# Mutating an antibody Fv against a DUF305 protein

The target is a DUF305 domain-containing protein from Pseudomonadota.

Target sequence: MSLKLITAAVMLAATFTSPLVAQEMDHSKMGHGSMQTMAQPKGDNGPSSQAFAEANATMHEGMDITFTGNADIDFVRGMIAHHRGAIDMAKIELEYGKDENLRKLAEGIISAQEAEIKTMKDWLARNGG

Starting Fv, numbered sequentially along each chain: VH: EVQLVQSGAEVKKPGASVKVSCKASGYTKTNSYAYWVRQAPGQGLEWIGEINPADGGTNFNEKFKSRATLTVDTSTSTAYLELSSLRSEDTAVYYCARSWPMEYWGQGTLVTVSS VL: DIQMTQSPSSLSASVGDRVTITCKASQNIESALAWFQQKPGKAPKGLIYSASILQSGVPSRFSGSGSGTDFTLTISSLQPEDFATYYCQQYDTDPYTFGQGTKVEIK

The two are predicted to dock like this:
């Protein structure tokens, strides 16, 4: 995957959904900021579609970073947000999905991308990010 | 089958150093972090630090940073913890763990520090 | 350092009971939380990572939930082999820190 493709994905704004917004629907218990960011899915409006829409919106907001012009720093900051979104989507598959092979894939995605987030955070700590 | 085998128990005097080894076998993730955790008798778990074998980078609990050295010999799949300037409160079982986020654990190495 | 506080420190339950252990982080750790089981004289064994993902070979009666600061380990139907001490651990921010442990005793 080229850096340009990763950068383009970073330009799509998202926030990681606070764990409050997709589950219990008494919005008074969720805190005010998270209620402002609830996304509406296109097409189906069931629980899994709402969860995917929220994960996508959260990821895009987190990827909408202010560029420093240092490609390494910009890559790492955007990719941490991207990876959190991928983990969120994999967890949605594990919550609602039924295909055994996709569920195994989702577990692998979570494990690998958590490890990559650790590597990227360590790099930022050493290099001024 | 992944196994982590640690070196045997050690008895040390205060002020000495100890080096604990942790050899991985059956392990296919050669770039995964090696972690060190200790447990004093009757106590909970305490993270000492970690090393990334891909670049040798380390992170430490500040409590140990001045006295602990972590290394990995990738040719033998062996991680090492060296702890210097031992004190009686360093008496503990020392565990290694490998893979994210501590998937595999060694059997532990008892280090006793007594005069 | 991020402090991890477990509740309760110990509990007794019968075989077949539902057991719930909580873990609270002193700051937001997102979902970077693992659960471990330790039997006397043995190394810890990983149960759960990423708050909710079962490690390979862990029985399905174990489940984890939560994100942010509040996390829960549940054993849906306690078995005799589940007698152990359970630890949570955050891996969001160095140094990694463990909860103080919860000892589960079977009546």
């Amino acid at each position: 995957m080229s850096l340009k493709l990763i950068t383009a994905a970073v330009m799509l704004a998202a926030t990681f959904t606070s764990p409050l917004v997709a589950q219990e629907m008494d919005h008074s218990k969720m805190g005010h900021g998270s209620m402002q960011t609830m996304a509406q899915p296109k097409g189906d409006n069931g629980p899994s579609s709402q969860a995917f829409a929220e994960a996508n919106a959260t990821m895009h907001e987190g990827m909408d970073i202010t560029f420093t012009g240092n490609a390494d720093i910009d890559f790492v900051r955007g990719m941490i947000a991207h990876h959190r979104g991928a983990i969120d989507m994999a967890k949605i598959e594990l919550e609602y999905g039924k295909d055994e092979n996709l569920r195994k894939l989702a577990e692998g995605i979570i494990s690998a991308q958590e490890a990559e987030i650790k590597t990227m955070k360590d790099w930022l700590a050493r290099n001024g990010g | 089958e992944v196994q982590l085998v640690q070196s045997g128990a050690e008895v040390k005097k205060p002020g000495a150093s100890v080096k604990v080894s942790c050899k991985a076998s059956g392990y296919t993730k050669t770039n995964s972090y090696a972690y060190w955790v200790r447990q004093a008798p009757g106590q909970g778990l305490e993270w000492i630090g970690e090393i990334n074998p891909a670049d040798g980078g380390t992170n430490f609990n500040e409590k140990f940073k001045s006295r602990a050295t972590l290394t990995v010999d990738t040719s033998t799949s062996t991680a090492y913890l060296e702890l210097s300037s031992l004190r009686s409160e360093d008496t503990a079982v020392y565990y290694c763990a490998r893979s994210w986020p501590m998937e595999y654990w060694g059997q532990g190495t008892l280090v006793t520090v007594s005069s | 350092d991020i402090q991890m506080t477990q509740s309760p420190s110990s509990l007794s339950a019968s075989v077949g009971d539902r057991v719930t252990i909580t873990c609270k982080a002193s700051q937001n750790i997102e979902s970077a939380l693992a659960w471990f089981q330790q039997k006397p004289g043995k190394a810890p064994k990983g149960l759960i990572y990423s708050a909710s993902i079962l490690q390979s070979g862990v029985p399905s009666r174990f489940s984890g939930s939560g994100s942010g600061t509040d996390f829960t380990l549940t054993i849906s139907s306690l078995q005799p082999e589940d007698f152990a001490t359970y630890y949570c651990q955050q891996y969001d921010t160095d140094p990694y820190t463990f909860g103080q442990g919860t000892k589960v005793e079977i009546k």

All structures and binding effects here are computed and would need confirmation by experiment.

## Round 1: heavy Y33→R, light Y49→M

Heavy Y33 rests against target K118 and hydrogen-bonds to target D122, while light Y49, in the framework, contacts target S111. With arginine and methionine in their places, predicted affinity is far lower, and no reliable binding arrangement emerges. Arginine may repel target K118, although the two effects cannot be separated.

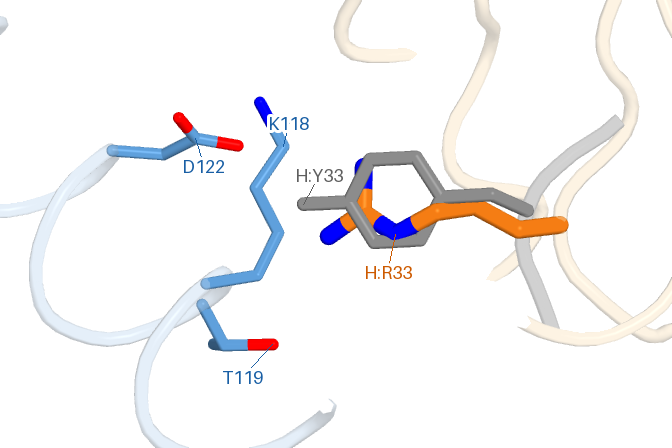
Heavy Y33→R overlaid on the earlier pose, with the old side chain gray, the new orange, and target K118, T119 and D122 blue. In every panel, a dashed line is a polar contact in that particular model; only those that persist from model to model count as bonds in the text.

## Round 2: heavy E50→K, light Y91→F

Heavy E50 forms a salt bridge with target K118, close to the like charge of target D122. Light Y91 contacts and hydrogen-bonds to target E114. The variant is predicted to bind far worse and cannot be placed with confidence. Charge reversal beside the lysine and loss of the tyrosine hydroxyl are both plausible causes.

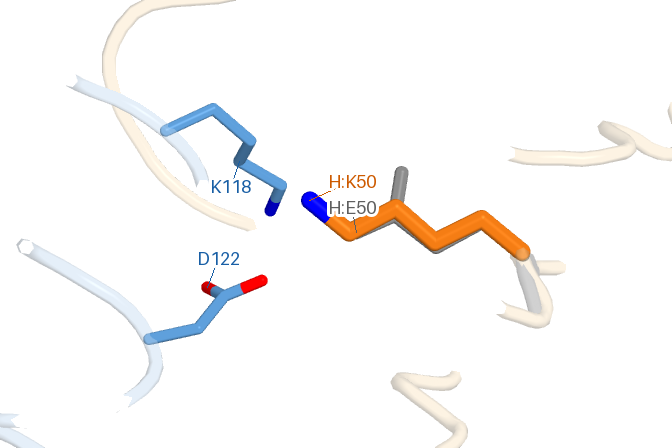
Heavy E50→K overlaid near target K118 and D122.

## Round 3: heavy E50→Y, light S50→Y

Tyrosines replace heavy E50, the partner of target K118, and light S50, which hydrogen-bonds to target K91 and E114. The modelled interface deteriorates sharply, leaving the orientation uncertain. Tyrosine cannot preserve the salt bridge and may be too bulky for the serine's site.

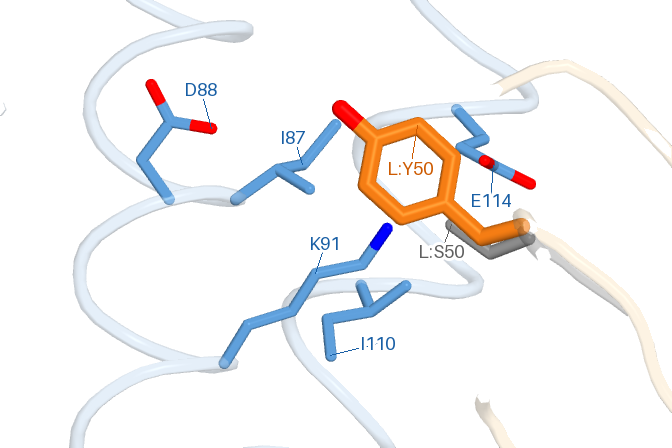
Light S50→Y overlaid near target I87, K91, I110 and E114.

## Round 4: light Y49→Q, light Y91→L

Light Y49 lies against target S111, and light Y91 offers its ring and hydroxyl to target E114. The predicted effect of replacing both is negative. Light Q49 gains a hydrogen bond to target E114, but light L91 finds no lasting partner. The Fv shifts and loses contacts with target R84 and K91, which probably outweighs the new bond.

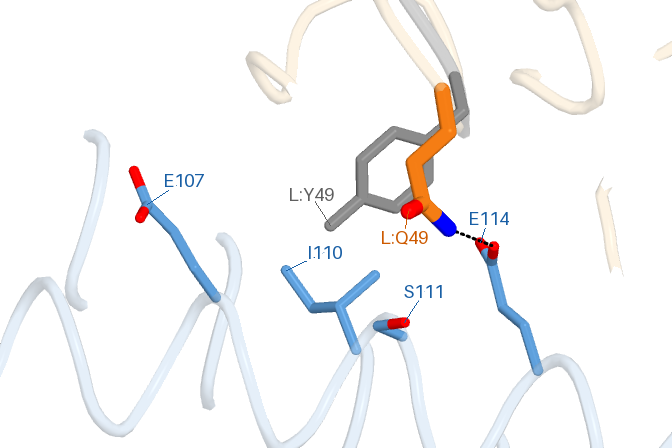
Light Y49→Q with target E107, I110, S111 and E114.

## Round 5: heavy W100→R, light D92→N

Heavy W100, in CDR-H3, covers target E114, A115 and K118 and hydrogen-bonds to the glutamate. Light D92 pairs with target K121. The mutations are expected to reduce affinity greatly, and no dependable complex is modelled. Giving up a broad ring and a salt bridge while adding positive charge near lysines is a likely explanation.

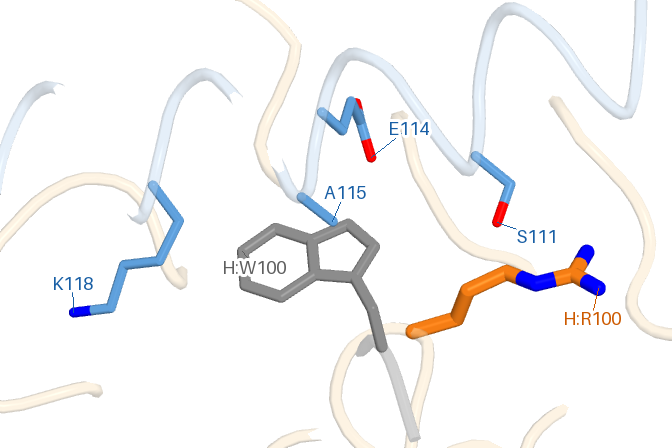
Heavy W100→R overlaid near target S111, E114, A115 and K118.

## Round 6: heavy D55→N, heavy G57→L

In CDR-H2, heavy D55 only grazes target R126, and heavy G57 has no consistent contact. The modelled interface improves, so this variant replaces the starting design as the current lead. The Fv shifts, with heavy L57 now brushing target R126 and heavy N55 unengaged. Such sparse contacts do not explain the gain.

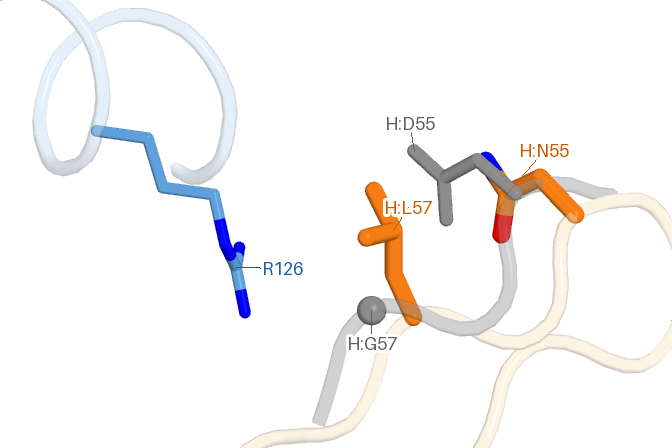
Heavy G57→L and D55→N with target R126.

## Round 7: light E30→P, light Y96→P

Light E30 leans on target R84, and light Y96 hydrogen-bonds to target K118. With two prolines, predicted affinity is much lower than for the current lead, and the binding mode is unresolved. Proline cannot supply the tyrosine's bond and may distort either loop.

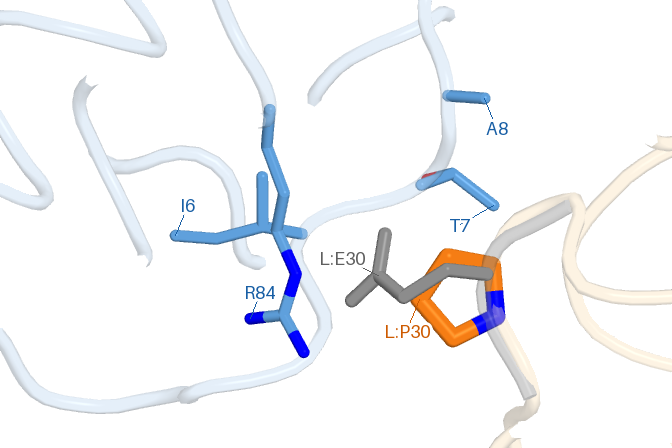
Light E30→P overlaid near target I6, T7, A8 and R84.

## Round 8: heavy Y33→R, heavy L57→F

Heavy Y33 engages target K118 and D122, whereas heavy L57 just reaches target R126. The predicted effect is strongly negative, with no trustworthy placement. The resemblance to round 1 casts suspicion on the arginine, though neither round tests it alone.

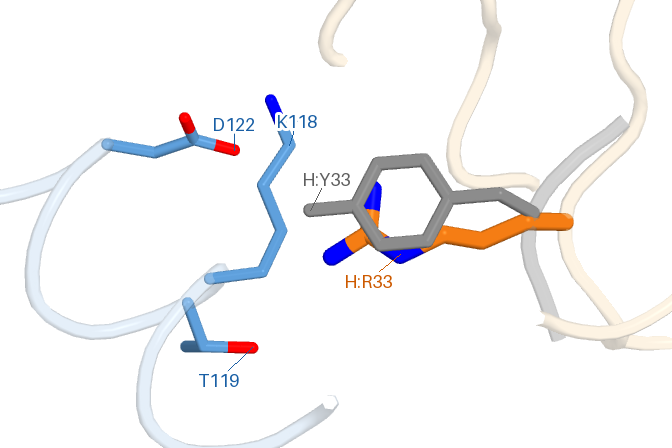
Heavy Y33→R overlaid near target K118, T119 and D122.

## Round 9: heavy W100→A, light S50→E

Heavy W100 spans target E114, A115 and K118, and light S50 links target K91 and E114. The modelled interface deteriorates severely, and its contacts cannot be assigned. Alanine presumably leaves a gap, while glutamate may crowd and repel target E114.

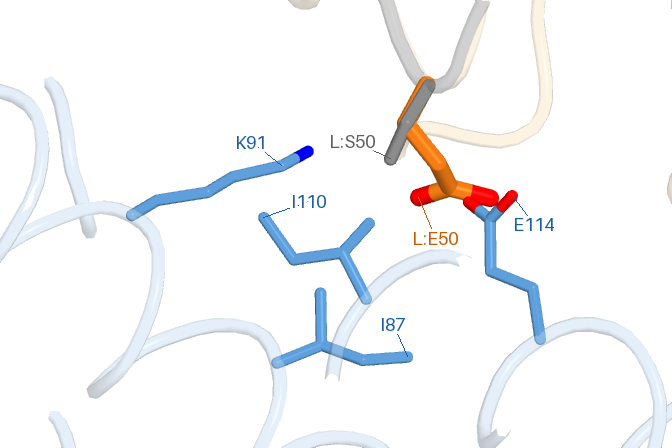
Light S50→E overlaid near target I87, K91, I110 and E114.

## Round 10: light S50→I

Light S50, the CDR-L2 partner of target K91 and E114, now changes alone. The Fv is predicted to bind far worse and finds no convincing pose. Isoleucine lacks the hydroxyl and, like the tyrosine and glutamate tried earlier, is larger than serine. The site seems to need a small polar residue.

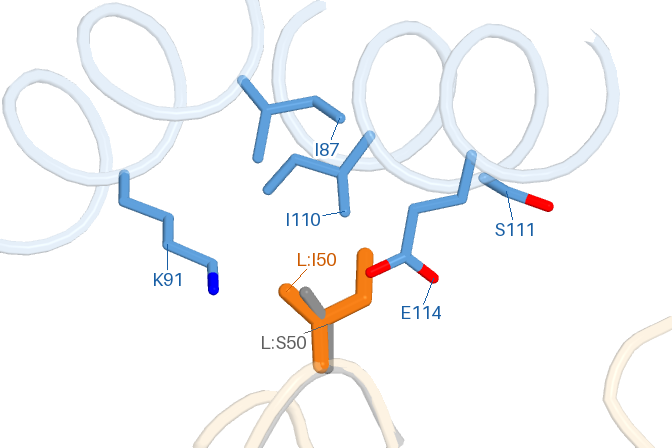
Light S50→I overlaid near target I87, K91, I110 and E114.

## Round 11: light T93→D

Light T93, in CDR-L3, makes no sustained contact with the target. Predicted affinity is higher with aspartate, which joins the current lead. Light D93 is likewise unpaired here, although heavy W100 gains a contact with target S111. Extra negative charge may suit the target's nearby basic residues, but no direct contact accounts for the result.

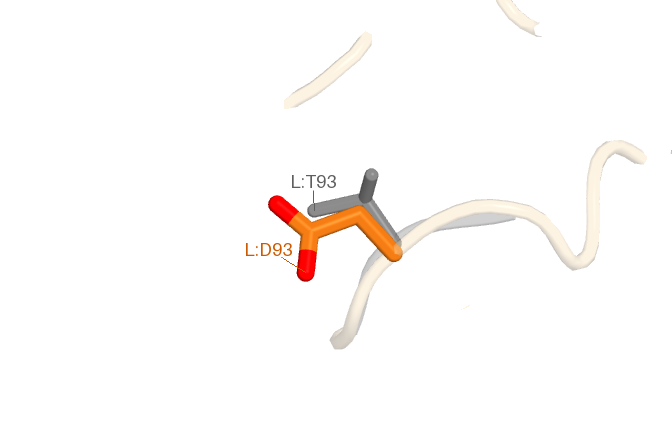
Light T93→D, with no target residue close enough to draw.

## Round 12: light S31→T, light Y91→S

Light S31 hydrogen-bonds to target K91, and light Y91 to target E114. This pair of mutations is expected to reduce affinity sharply, and the complex is poorly defined. Both hydroxyls survive, but serine probably lacks the tyrosine's reach, and threonine's added methyl group may also interfere.

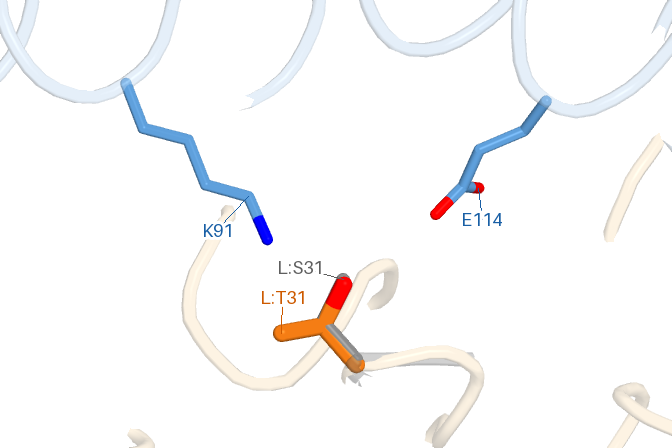
Light S31→T overlaid near target K91 and E114.

## Round 13: light Y91→H

Light Y91, which both touches and hydrogen-bonds to target E114, is the only residue mutated. Predicted affinity is far lower, with no reliable geometry. Given the phenylalanine, leucine and serine variants, the position appears to need both the ring and the hydroxyl at its tip.

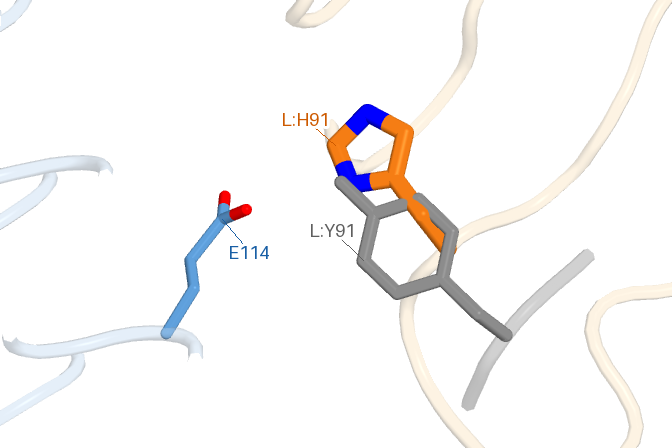
Light Y91→H with target E114.

## Round 14: heavy E103→F, light E30→Y

Heavy E103 has no regular target partner, while light E30 lies against target R84 in a salt bridge. The variant is predicted to bind better and becomes the current lead. Light Y30 packs against and hydrogen-bonds to target R84, and heavy F103 stays unengaged.

Elsewhere, heavy W100 loses its contact with target S111 and its hydrogen bond to target E114, and light D94 loses its salt bridge to target K118. A tyrosine ring against arginine may compensate, but the heavy mutation could also contribute.

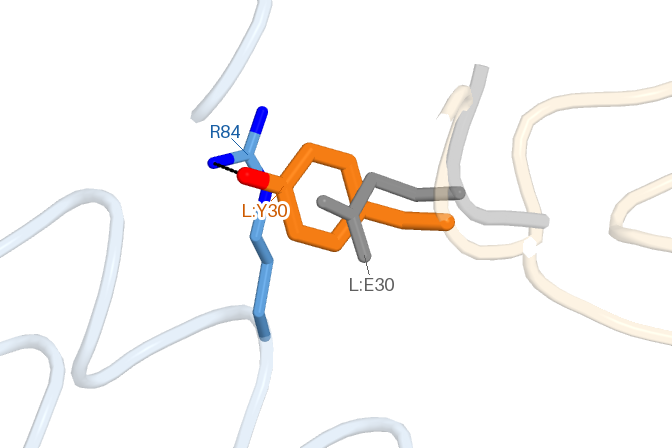
Light E30→Y with target R84.

## Round 15: heavy L57→G, light Y30→D

In the current lead, heavy L57 rests on target R126 and light Y30 on target R84. Replacing them has a strongly negative predicted effect. Light D30 forms a salt bridge with target R84 and light I53 gains contact with target K91, but heavy G57 has no stable partner. Packing against these arginines may matter more than charge pairing alone.

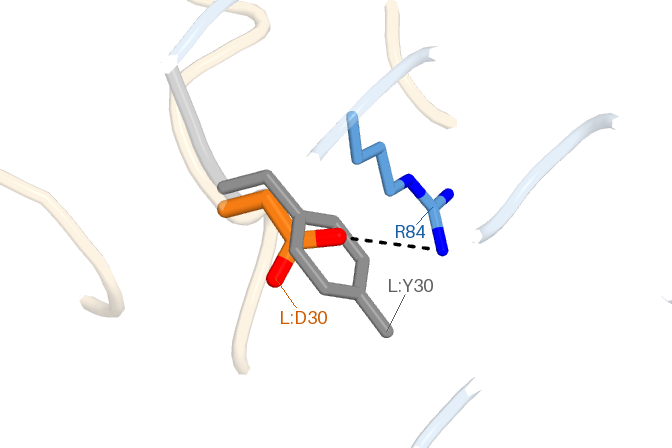
Light Y30→D with target R84.

## Round 16: light Y30→L, light S31→T

These CDR-L1 neighbours hydrogen-bond to target R84 and K91, respectively. The modelled interface deteriorates greatly when both change. The Fv adopts a different pose, with light L30 disengaged and light T31 against target T58. The original pair probably helps fix the orientation.

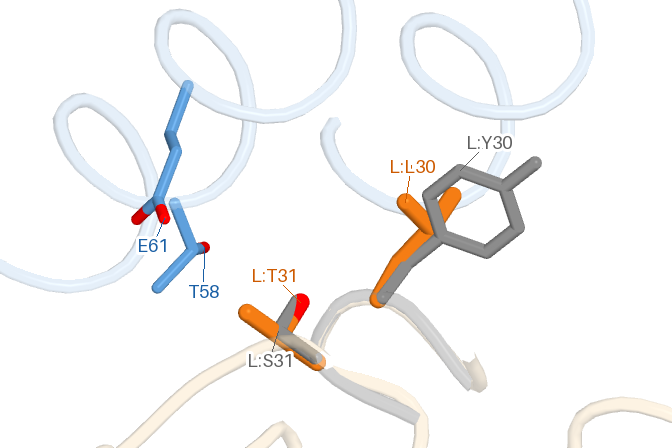
Light S31→T and Y30→L near target T58 and E61, with the old binder overlaid on the new pose.

## The final design and the target's preferences

The best design comes from round 14: VH: EVQLVQSGAEVKKPGASVKVSCKASGYTKTNSYAYWVRQAPGQGLEWIGEINPANGLTNFNEKFKSRATLTVDTSTSTAYLELSSLRSEDTAVYYCARSWPMFYWGQGTLVTVSS VL: DIQMTQSPSSLSASVGDRVTITCKASQNIYSALAWFQQKPGKAPKGLIYSASILQSGVPSRFSGSGSGTDFTLTISSLQPEDFATYYCQQYDDDPYTFGQGTKVEIK

It carries heavy D55→N, G57→L and E103→F with light E30→Y and T93→D. It is predicted to bind far better than the starting Fv, through a confidently modelled interface.

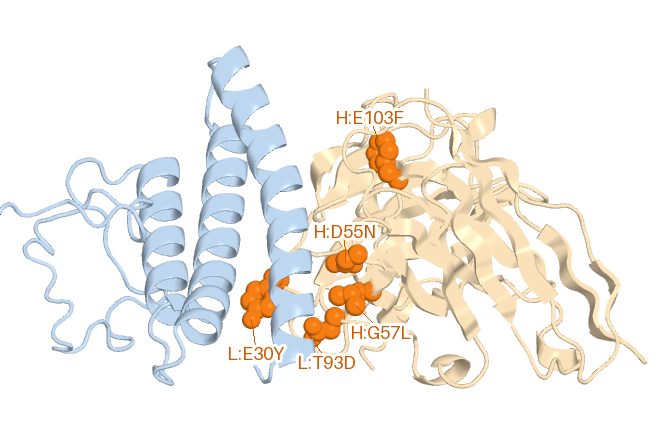
The final complex, with the target pale blue, the binder pale orange and the mutated side chains as orange spheres.

The predictions favor a binder that meets this charged helical surface with aromatic rings and well-placed polar groups. Around target K91 and E114, they favor serines at light 31 and 50 and tyrosine at light 91, with light I53 covering target I110. Around target K118, they favor keeping the aromatic heavy Y33, heavy W100 and light Y96 alongside the acidic heavy E50. The evidence is firmest for light S50 and Y91, each tested alone.

The predicted gains lie at the edges. In the final model, light Y30 and heavy L57 lie against target R84 and R126, respectively, and the acidic light D92 and D93 both pair with target K121. The predictions argue against enlarging light S50 or replacing light Y91 and, less directly, against positive charge near target K118 or prolines at light 30 and 96.